# Editing a minibinder against a DUF3303 domain-containing protein

The target is a DUF3303 domain-containing protein from a Thermoplasmata archaeon.

Target sequence: MSTMRVVIILFRLPKGSSNAEHQEFRRKFYGRDTSTWGGKYRYRLHGLLDEIPHMRFLSGAIMVKKEHLQMVEDLLQRFSAEYIWREVKPWDEDLQALSVSPE

Starting binder sequence: MSEELREAVERVRSEVRKRGEESGDTEEYRSQIRILELVLASASKDPEDGLEFLSFFKRVFLD

The predicted pose of the binder on its target:
Amino acid sequence: MSTMRVVIILFRLPKGSSNAEHQEFRRKFYGRDTSTWGGKYRYRLHGLLDEIPHMRFLSGAIMVKKEHLQMVEDLLQRFSAEYIWREVKPWDEDLQALSVSPE
Amino acid sequence: MSEELREAVERVRSEVRKRGEESGDTEEYRSQIRILELVLASASKDPEDGLEFLSFFKRVFLD
Repeated sequence: MSTMRVVIILFRLPKGSSNAEHQEFRRKFYGRDTSTWGGKYRYRLHGLLDEIPHMRFLSGAIMVKKEHLQMVEDLLQRFSAEYIWREVKPWDEDLQALSVSPE
Repeated sequence: MSEELREAVERVRSEVRKRGEESGDTEEYRSQIRILELVLASASKDPEDGLEFLSFFKRVFLD
């Protein structure tokens, strides 16, 4: 019955990051849909956000539970990303999104 | 909310609205406003935390 604590995280890769670095970050953070056999079969390669409850506002902005903040920070730091976070009081619709377990 | 933070927030909100109207990207505009509202509601105790966040927000989204 504890109150859910949530944070908003803003982030971006360092200025001058290569296209390859952007693509690898996107795969590891957001995950990627992929296909085999010329597009006949589709599946998903999971990224970090596939493994935790989250809300995406837009590219570079997410909301997660406070307990998952360190996991996100660790990945951002691996890519030398710039980021800032703030604990917030979520709106009811945000709580709904964060209450859904990852599939 | 301090007067400095309030004025800075209004300048950023105006720029976000202007860009949304020019681009027609309603979803991005609403998301940016939601982020500002959620974070700045918690900044009333420490205006400098709000200004720091706003500065980062501008660098990332408004350049």

All structures and binding effects described here are predicted by computation; none is measured in a laboratory.

## Design 1: Ile35→Lys and Phe57→Ile

With the binder edits Ile35→Lys and Phe57→Ile, predicted affinity decreases sharply. Both original side chains, on helices 2 and 3 respectively, rest against target Leu10, and Ile35 also meets the target's own Phe57. The variant cannot be placed reliably, perhaps because a charge enters a hydrophobic patch as a ring leaves it. The starting binder remains the baseline.

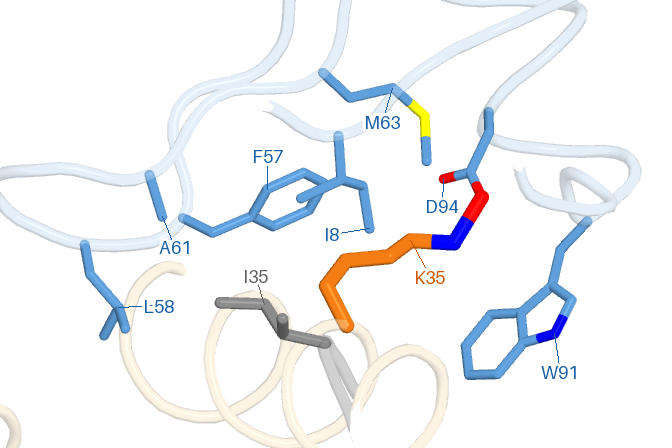
Ile35→Lys near target Ile8, Phe57 and Leu58, with the old side chain gray, the new one orange and target residues blue. Dashes in these pictures mark polar contacts in a single prediction; the text goes by what most predictions agree on, which may be fewer bonds.

## Design 2: Phe56→Leu and Arg59→Lys

Phe56→Leu with Arg59→Lys is predicted to be tolerated, without displacing the baseline. On helix 3, leucine keeps the ring's contacts with target Leu10, Glu82, Tyr83 and Ile84, exchanging Phe11 for Arg12. Lysine preserves the salt bridge to target Glu82. Retaining hydrophobicity and charge seems sufficient here.

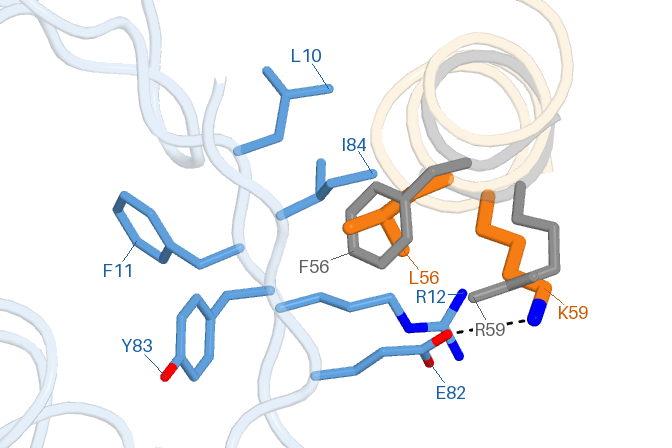
Phe56→Leu and Arg59→Lys beside target Leu10, Arg12, Glu82 and Ile84.

## Design 3: Arg34→Leu and Glu37→Lys

Arg34→Leu and Glu37→Lys leave predicted affinity about level, and the baseline stands. Leu34 still touches target Phe57 but gives up Trp91 and the salt bridges to Glu93 and Asp94. Neither residue at binder position 37 engages the target much. The bridges appear dispensable, although new contacts from binder Ser42 and Phe53 may compensate.

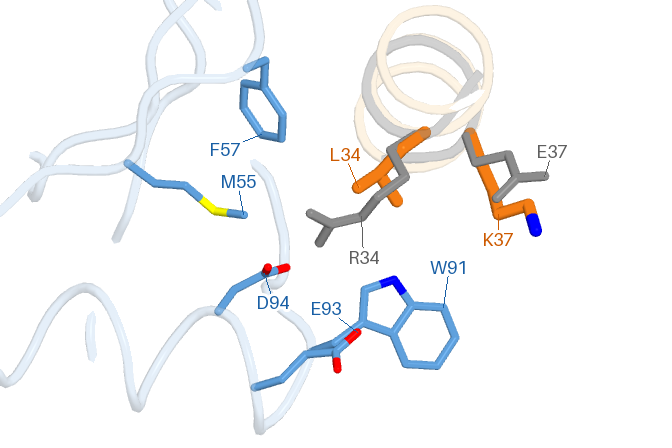
Arg34→Leu and Glu37→Lys with target Phe57, Trp91, Glu93 and Asp94.

## Design 4: Leu38→Val and Phe53→Glu

Combining Leu38→Val with Phe53→Glu is computed to be highly unfavorable, and no dependable binding arrangement emerges. In the baseline, Leu38 nestles among target Ile8, Phe57, Val88, Pro90 and Trp91, while Phe53 covers target Leu10 and Ile84. Burying a carboxylate against that nonpolar pair is a plausible cost, though the edits are not separated.

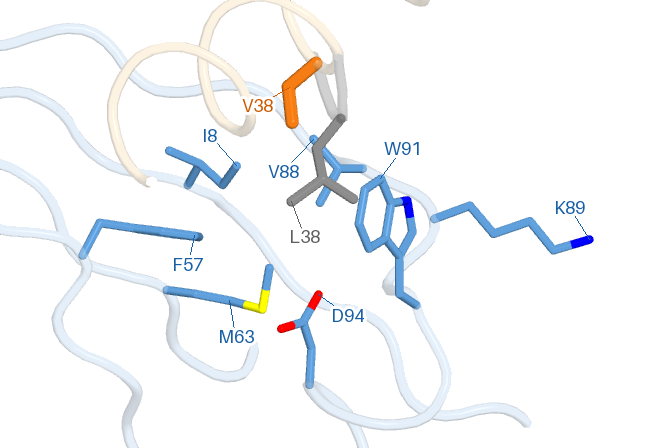
Leu38→Val, overlaid on the earlier design's pose, among target Ile8, Phe57, Val88 and Trp91.

## Design 5: Gln32→Asn and Arg59→Trp

The design carrying Gln32→Asn and Arg59→Trp ranks worse. Either amide at position 32 only grazes target Leu58. Tryptophan lies against target Arg12 and Glu82 but cannot form a salt bridge, and binder Val60 loses Arg12. A bulky, neutral ring may suit this charged patch poorly.

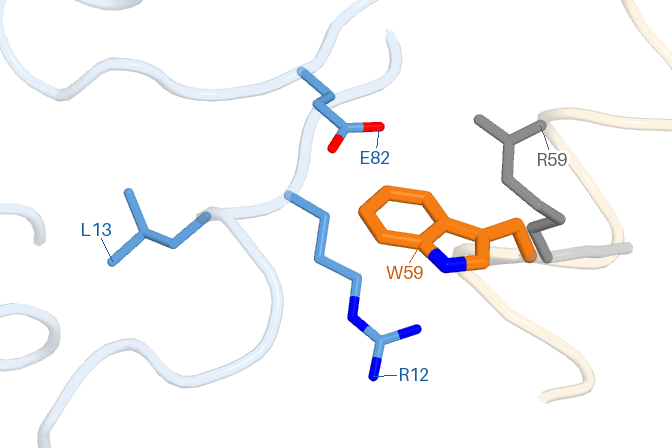
Arg59→Trp beside target Arg12 and Glu82.

## Design 6: Val60→Arg and Phe61→His

Val60→Arg together with Phe61→His is expected to reduce affinity. Near the end of helix 3, Arg60 adds hydrogen bonds to target Phe11 and Ser59, while His61 keeps target Leu58 but loses Leu10. The lost hydrophobic cover, or a positive charge beside target Arg12, may outweigh the new bonds.

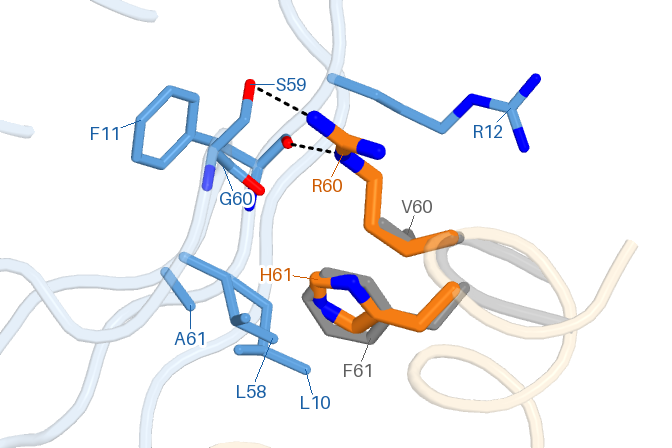
Val60→Arg and Phe61→His near target Leu10, Arg12, Leu58 and Ser59.

## Design 7: Asp49→Ala and Phe57→Leu

Asp49→Ala with Phe57→Leu is predicted to be severely damaging. Binder position 49 loses its backbone hydrogen bond to target Arg86. Leu57 still reaches target Leu10, but binder Ile35 no longer does, and Val39 loses target Ile8 and Arg86. The ring may help hold the binder's helices in register.

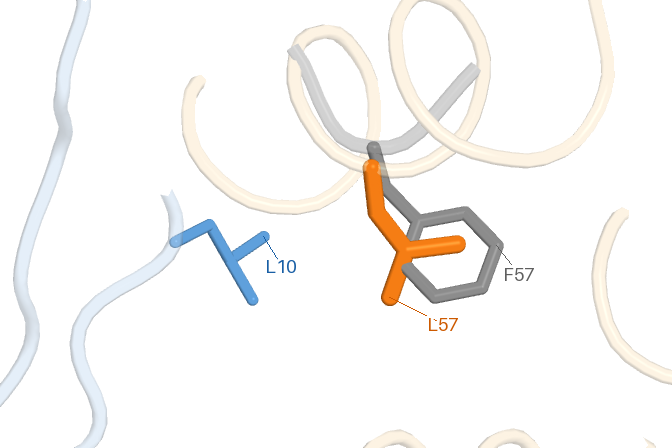
Phe57→Leu against target Leu10.

## Design 8: Ile35→Met and Leu38→Phe

Predicted affinity decreases steeply with Ile35→Met and Leu38→Phe. Met35 spreads to target Ile8 and Ala61, and Phe38 reaches Met63 in place of Pro90. Neighboring binder Val39, however, loses target Ile8, Arg86 and Val88. The extra bulk probably prevents helix 2 from seating closely.

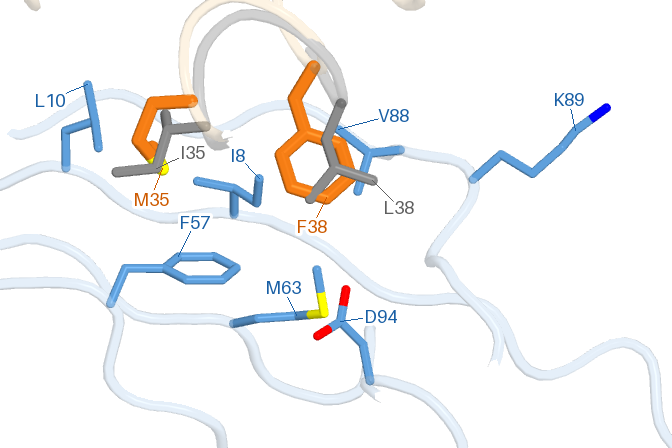
Ile35→Met and Leu38→Phe among target Ile8, Leu10, Phe57 and Met63.

## Design 9: Val39→Ile and Phe53→Met

Val39→Ile plus Phe53→Met is computed to be unfavorable. Flexible Met53 extends to target Ile8, Trp85 and Arg86, yet Ile39 has no persistent contact where valine meets Ile8, Arg86 and Val88. Even small changes in shape seem able to unsettle this region.

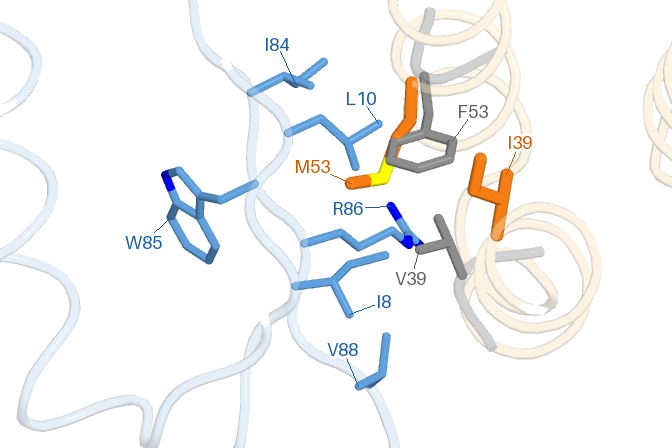
Val39→Ile and Phe53→Met near target Ile8, Leu10, Ile84, Arg86 and Val88.

## Design 10: Glu15→Leu and Pro47→Glu

Glu15→Leu with Pro47→Glu is expected to enhance affinity, and this design becomes the baseline. Neither position, on helices 1 and 3 respectively, holds a lasting target contact before or after, and binder Arg59 loses its backbone hydrogen bond to target Arg12. The contacts do not explain the gain; an effect on the binder's own fold is possible.

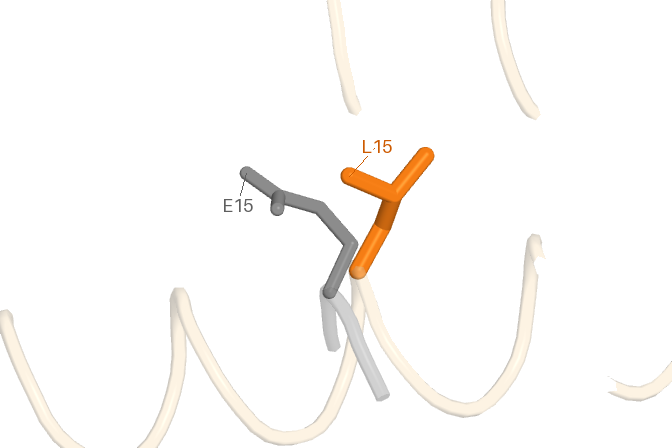
Glu15→Leu, with no target residue close enough to draw.

## Design 11: Leu38→Thr and Ser42→Gly

Leu38→Thr and Ser42→Gly rank about equal to the baseline, which is retained. Thr38 keeps target Ile8 and Val88 but releases Phe57 and Trp91. In the binder loop, glycine forfeits the hydrogen bond that Ser42 now makes to the backbone of target Lys89. Position 38 apparently can shrink, which points toward Phe53→Glu as the greater liability in design 4.

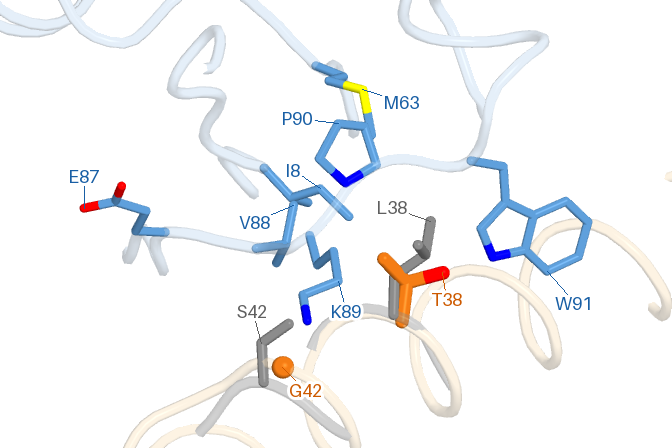
Leu38→Thr and Ser42→Gly beside target Ile8, Val88, Lys89 and Trp91.

## Design 12: Val39→Glu and Phe61→Ala

Introducing Val39→Glu and Phe61→Ala is predicted to be very damaging. Glu39 forms a salt bridge with target Arg86 but abandons Ile8 and Val88. Ala61 scarcely reaches target Leu58, where the ring spans Leu10, Leu58 and Gly60. An ion pair seems a poor exchange for this much nonpolar contact.

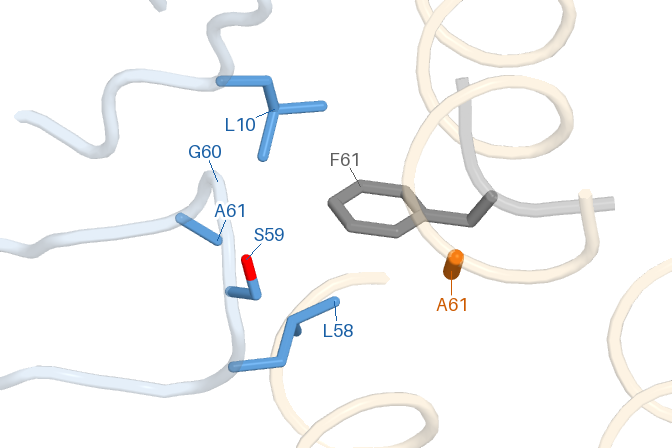
Phe61→Ala near target Leu10, Leu58 and Gly60.

## Design 13: Leu38→Phe and Phe57→Ile

The pairing of Leu38→Phe with Phe57→Ile ranks far worse. Binder Ile57 maintains contact with target Leu10, while Phe38 trades target Trp91 for Met63. As in design 8, binder Val39 parts from target Ile8 and Arg86, which suggests that a ring at position 38 crowds the site.

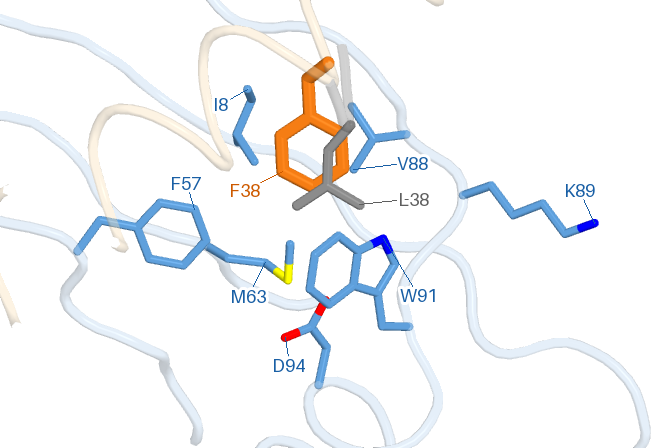
Leu38→Phe among target Ile8, Phe57, Met63 and Val88.

## Design 14: Glu28→Phe and Arg59→Pro

Glu28→Phe with Arg59→Pro is expected to reduce affinity substantially. Phe28 turns a glancing contact with target Leu58 into a firm one, but binder Ser31 loses its hydrogen bond to the backbone of target Phe57. Proline removes the salt bridge to target Glu82 and, lacking a backbone NH, probably disturbs helix 3.

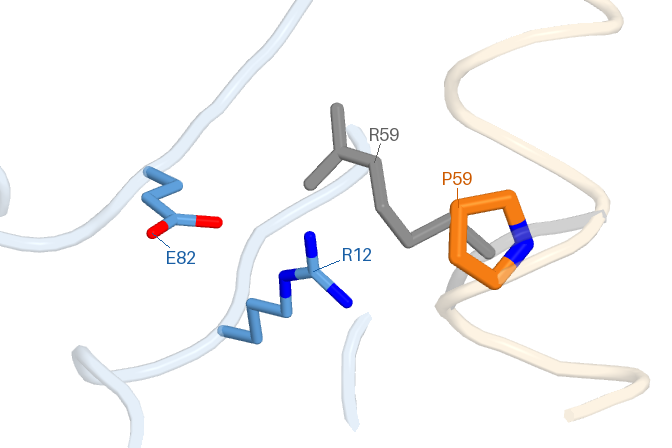
Arg59→Pro beside target Arg12 and Glu82.

## Design 15: Arg34→Asn and Arg59→Asp

Arg34→Asn and Arg59→Asp together are computed to be strongly unfavorable. Asn34 hydrogen-bonds to target Trp91 but loses Phe57, Glu93 and Asp94. Asp59 replaces the partner of target Glu82 with a like charge. Because design 3 tolerates losing the bridges from position 34, the charge reversal or the lost contact with target Phe57 is the likelier cause.

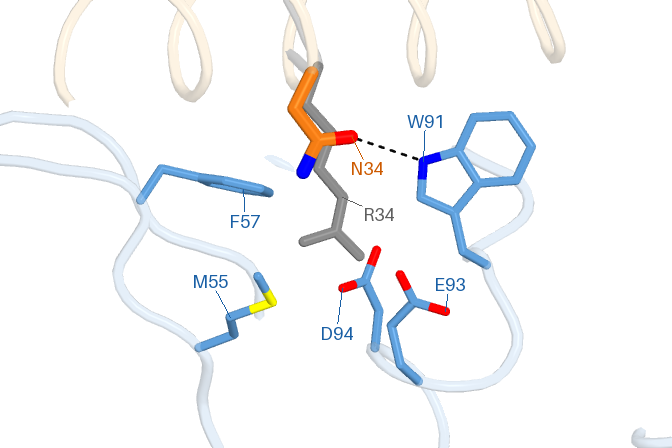
Arg34→Asn near target Phe57, Trp91, Glu93 and Asp94.

## Design 16: Gln32→Leu and Val60→Thr

With Gln32→Leu and Val60→Thr, predicted affinity increases, and both edits join the baseline. Leu32 settles against target Leu58, which glutamine only brushes. Thr60, similar in shape to valine, keeps its contact with target Arg12 and adds a hydrogen bond to it. Either improved match could account for the gain, which comes despite binder Arg59 losing its salt bridge to target Glu82.

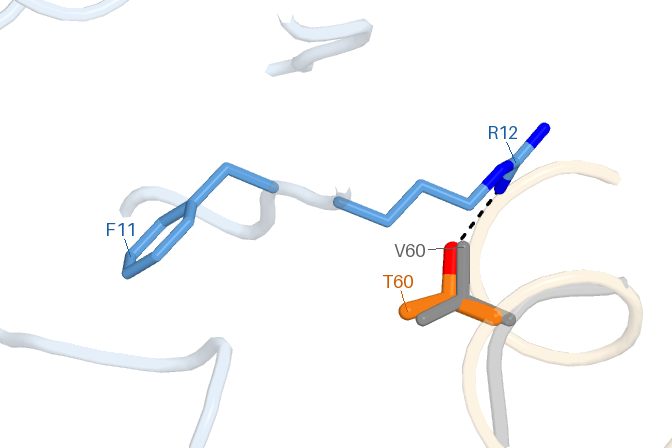
Val60→Thr beside target Phe11 and Arg12.

## Design 17: Ser31→Trp and Phe53→Ser

Ser31→Trp with Phe53→Ser ranks much worse. Trp31 spreads over target Met55, Phe57 and Leu58 but sacrifices the hydrogen bond to the Phe57 backbone. Ser53 hydrogen-bonds to target Arg86 while leaving Leu10 and Ile84, and binder Phe57 also loses target Leu10. New contacts at the edge probably cannot repay a hollowed center.

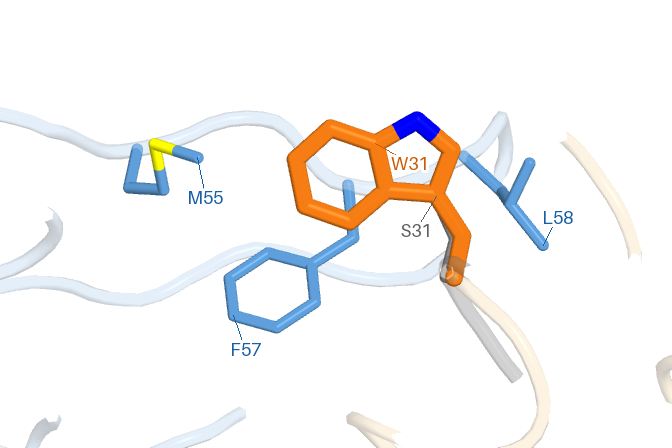
Ser31→Trp against target Met55, Phe57 and Leu58.

## What the target asks of a binder

The best binder is design 16, which carries Glu15→Leu, Gln32→Leu, Pro47→Glu and Val60→Thr. It ranks far better than the start, and its interface is predicted with confidence.

Final binder sequence: MSEELREAVERVRSLVRKRGEESGDTEEYRSLIRILELVLASASKDEEDGLEFLSFFKRTFLD

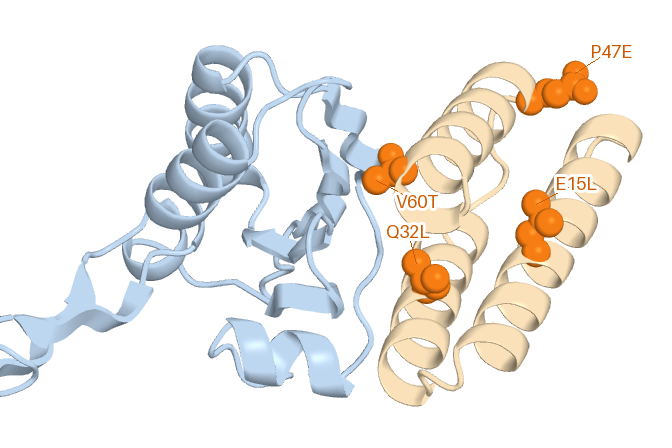
The final complex, with the target pale blue, the binder pale orange and side chains that differ from the start as orange spheres.

Since every edit comes paired, preferences at single positions are inferences. The predictions favor a closely fitted hydrophobic face over target Ile8, Leu10, Phe57, Leu58, Ile84 and Val88. Binder helix 2 supplies aliphatic Leu32, Ile35, Leu38 and Val39, and helix 3 supplies phenylalanines at 53, 57 and 61. Every design replacing one of these three rings ranks worse, whereas leucine at 56 and threonine at 38 appear tolerated.

Around that face, the predictions favor small hydrogen-bonding side chains, with binder Ser31 meeting the backbone of target Phe57 and Thr60 meeting target Arg12. Binder Asp49 and Glu52 engage target Arg86. Arginine or lysine suits position 59, although its salt bridge, like those from Arg34, seems dispensable. Away from the interface, binder Leu15 and Glu47 are favored as a pair.

The predictions argue against charges at binder positions 35, 39 and 53, large rings at 31 and 38, and tryptophan, proline or aspartate at 59. Added contacts rarely appear to help when the existing hydrophobic fit is lost to make them.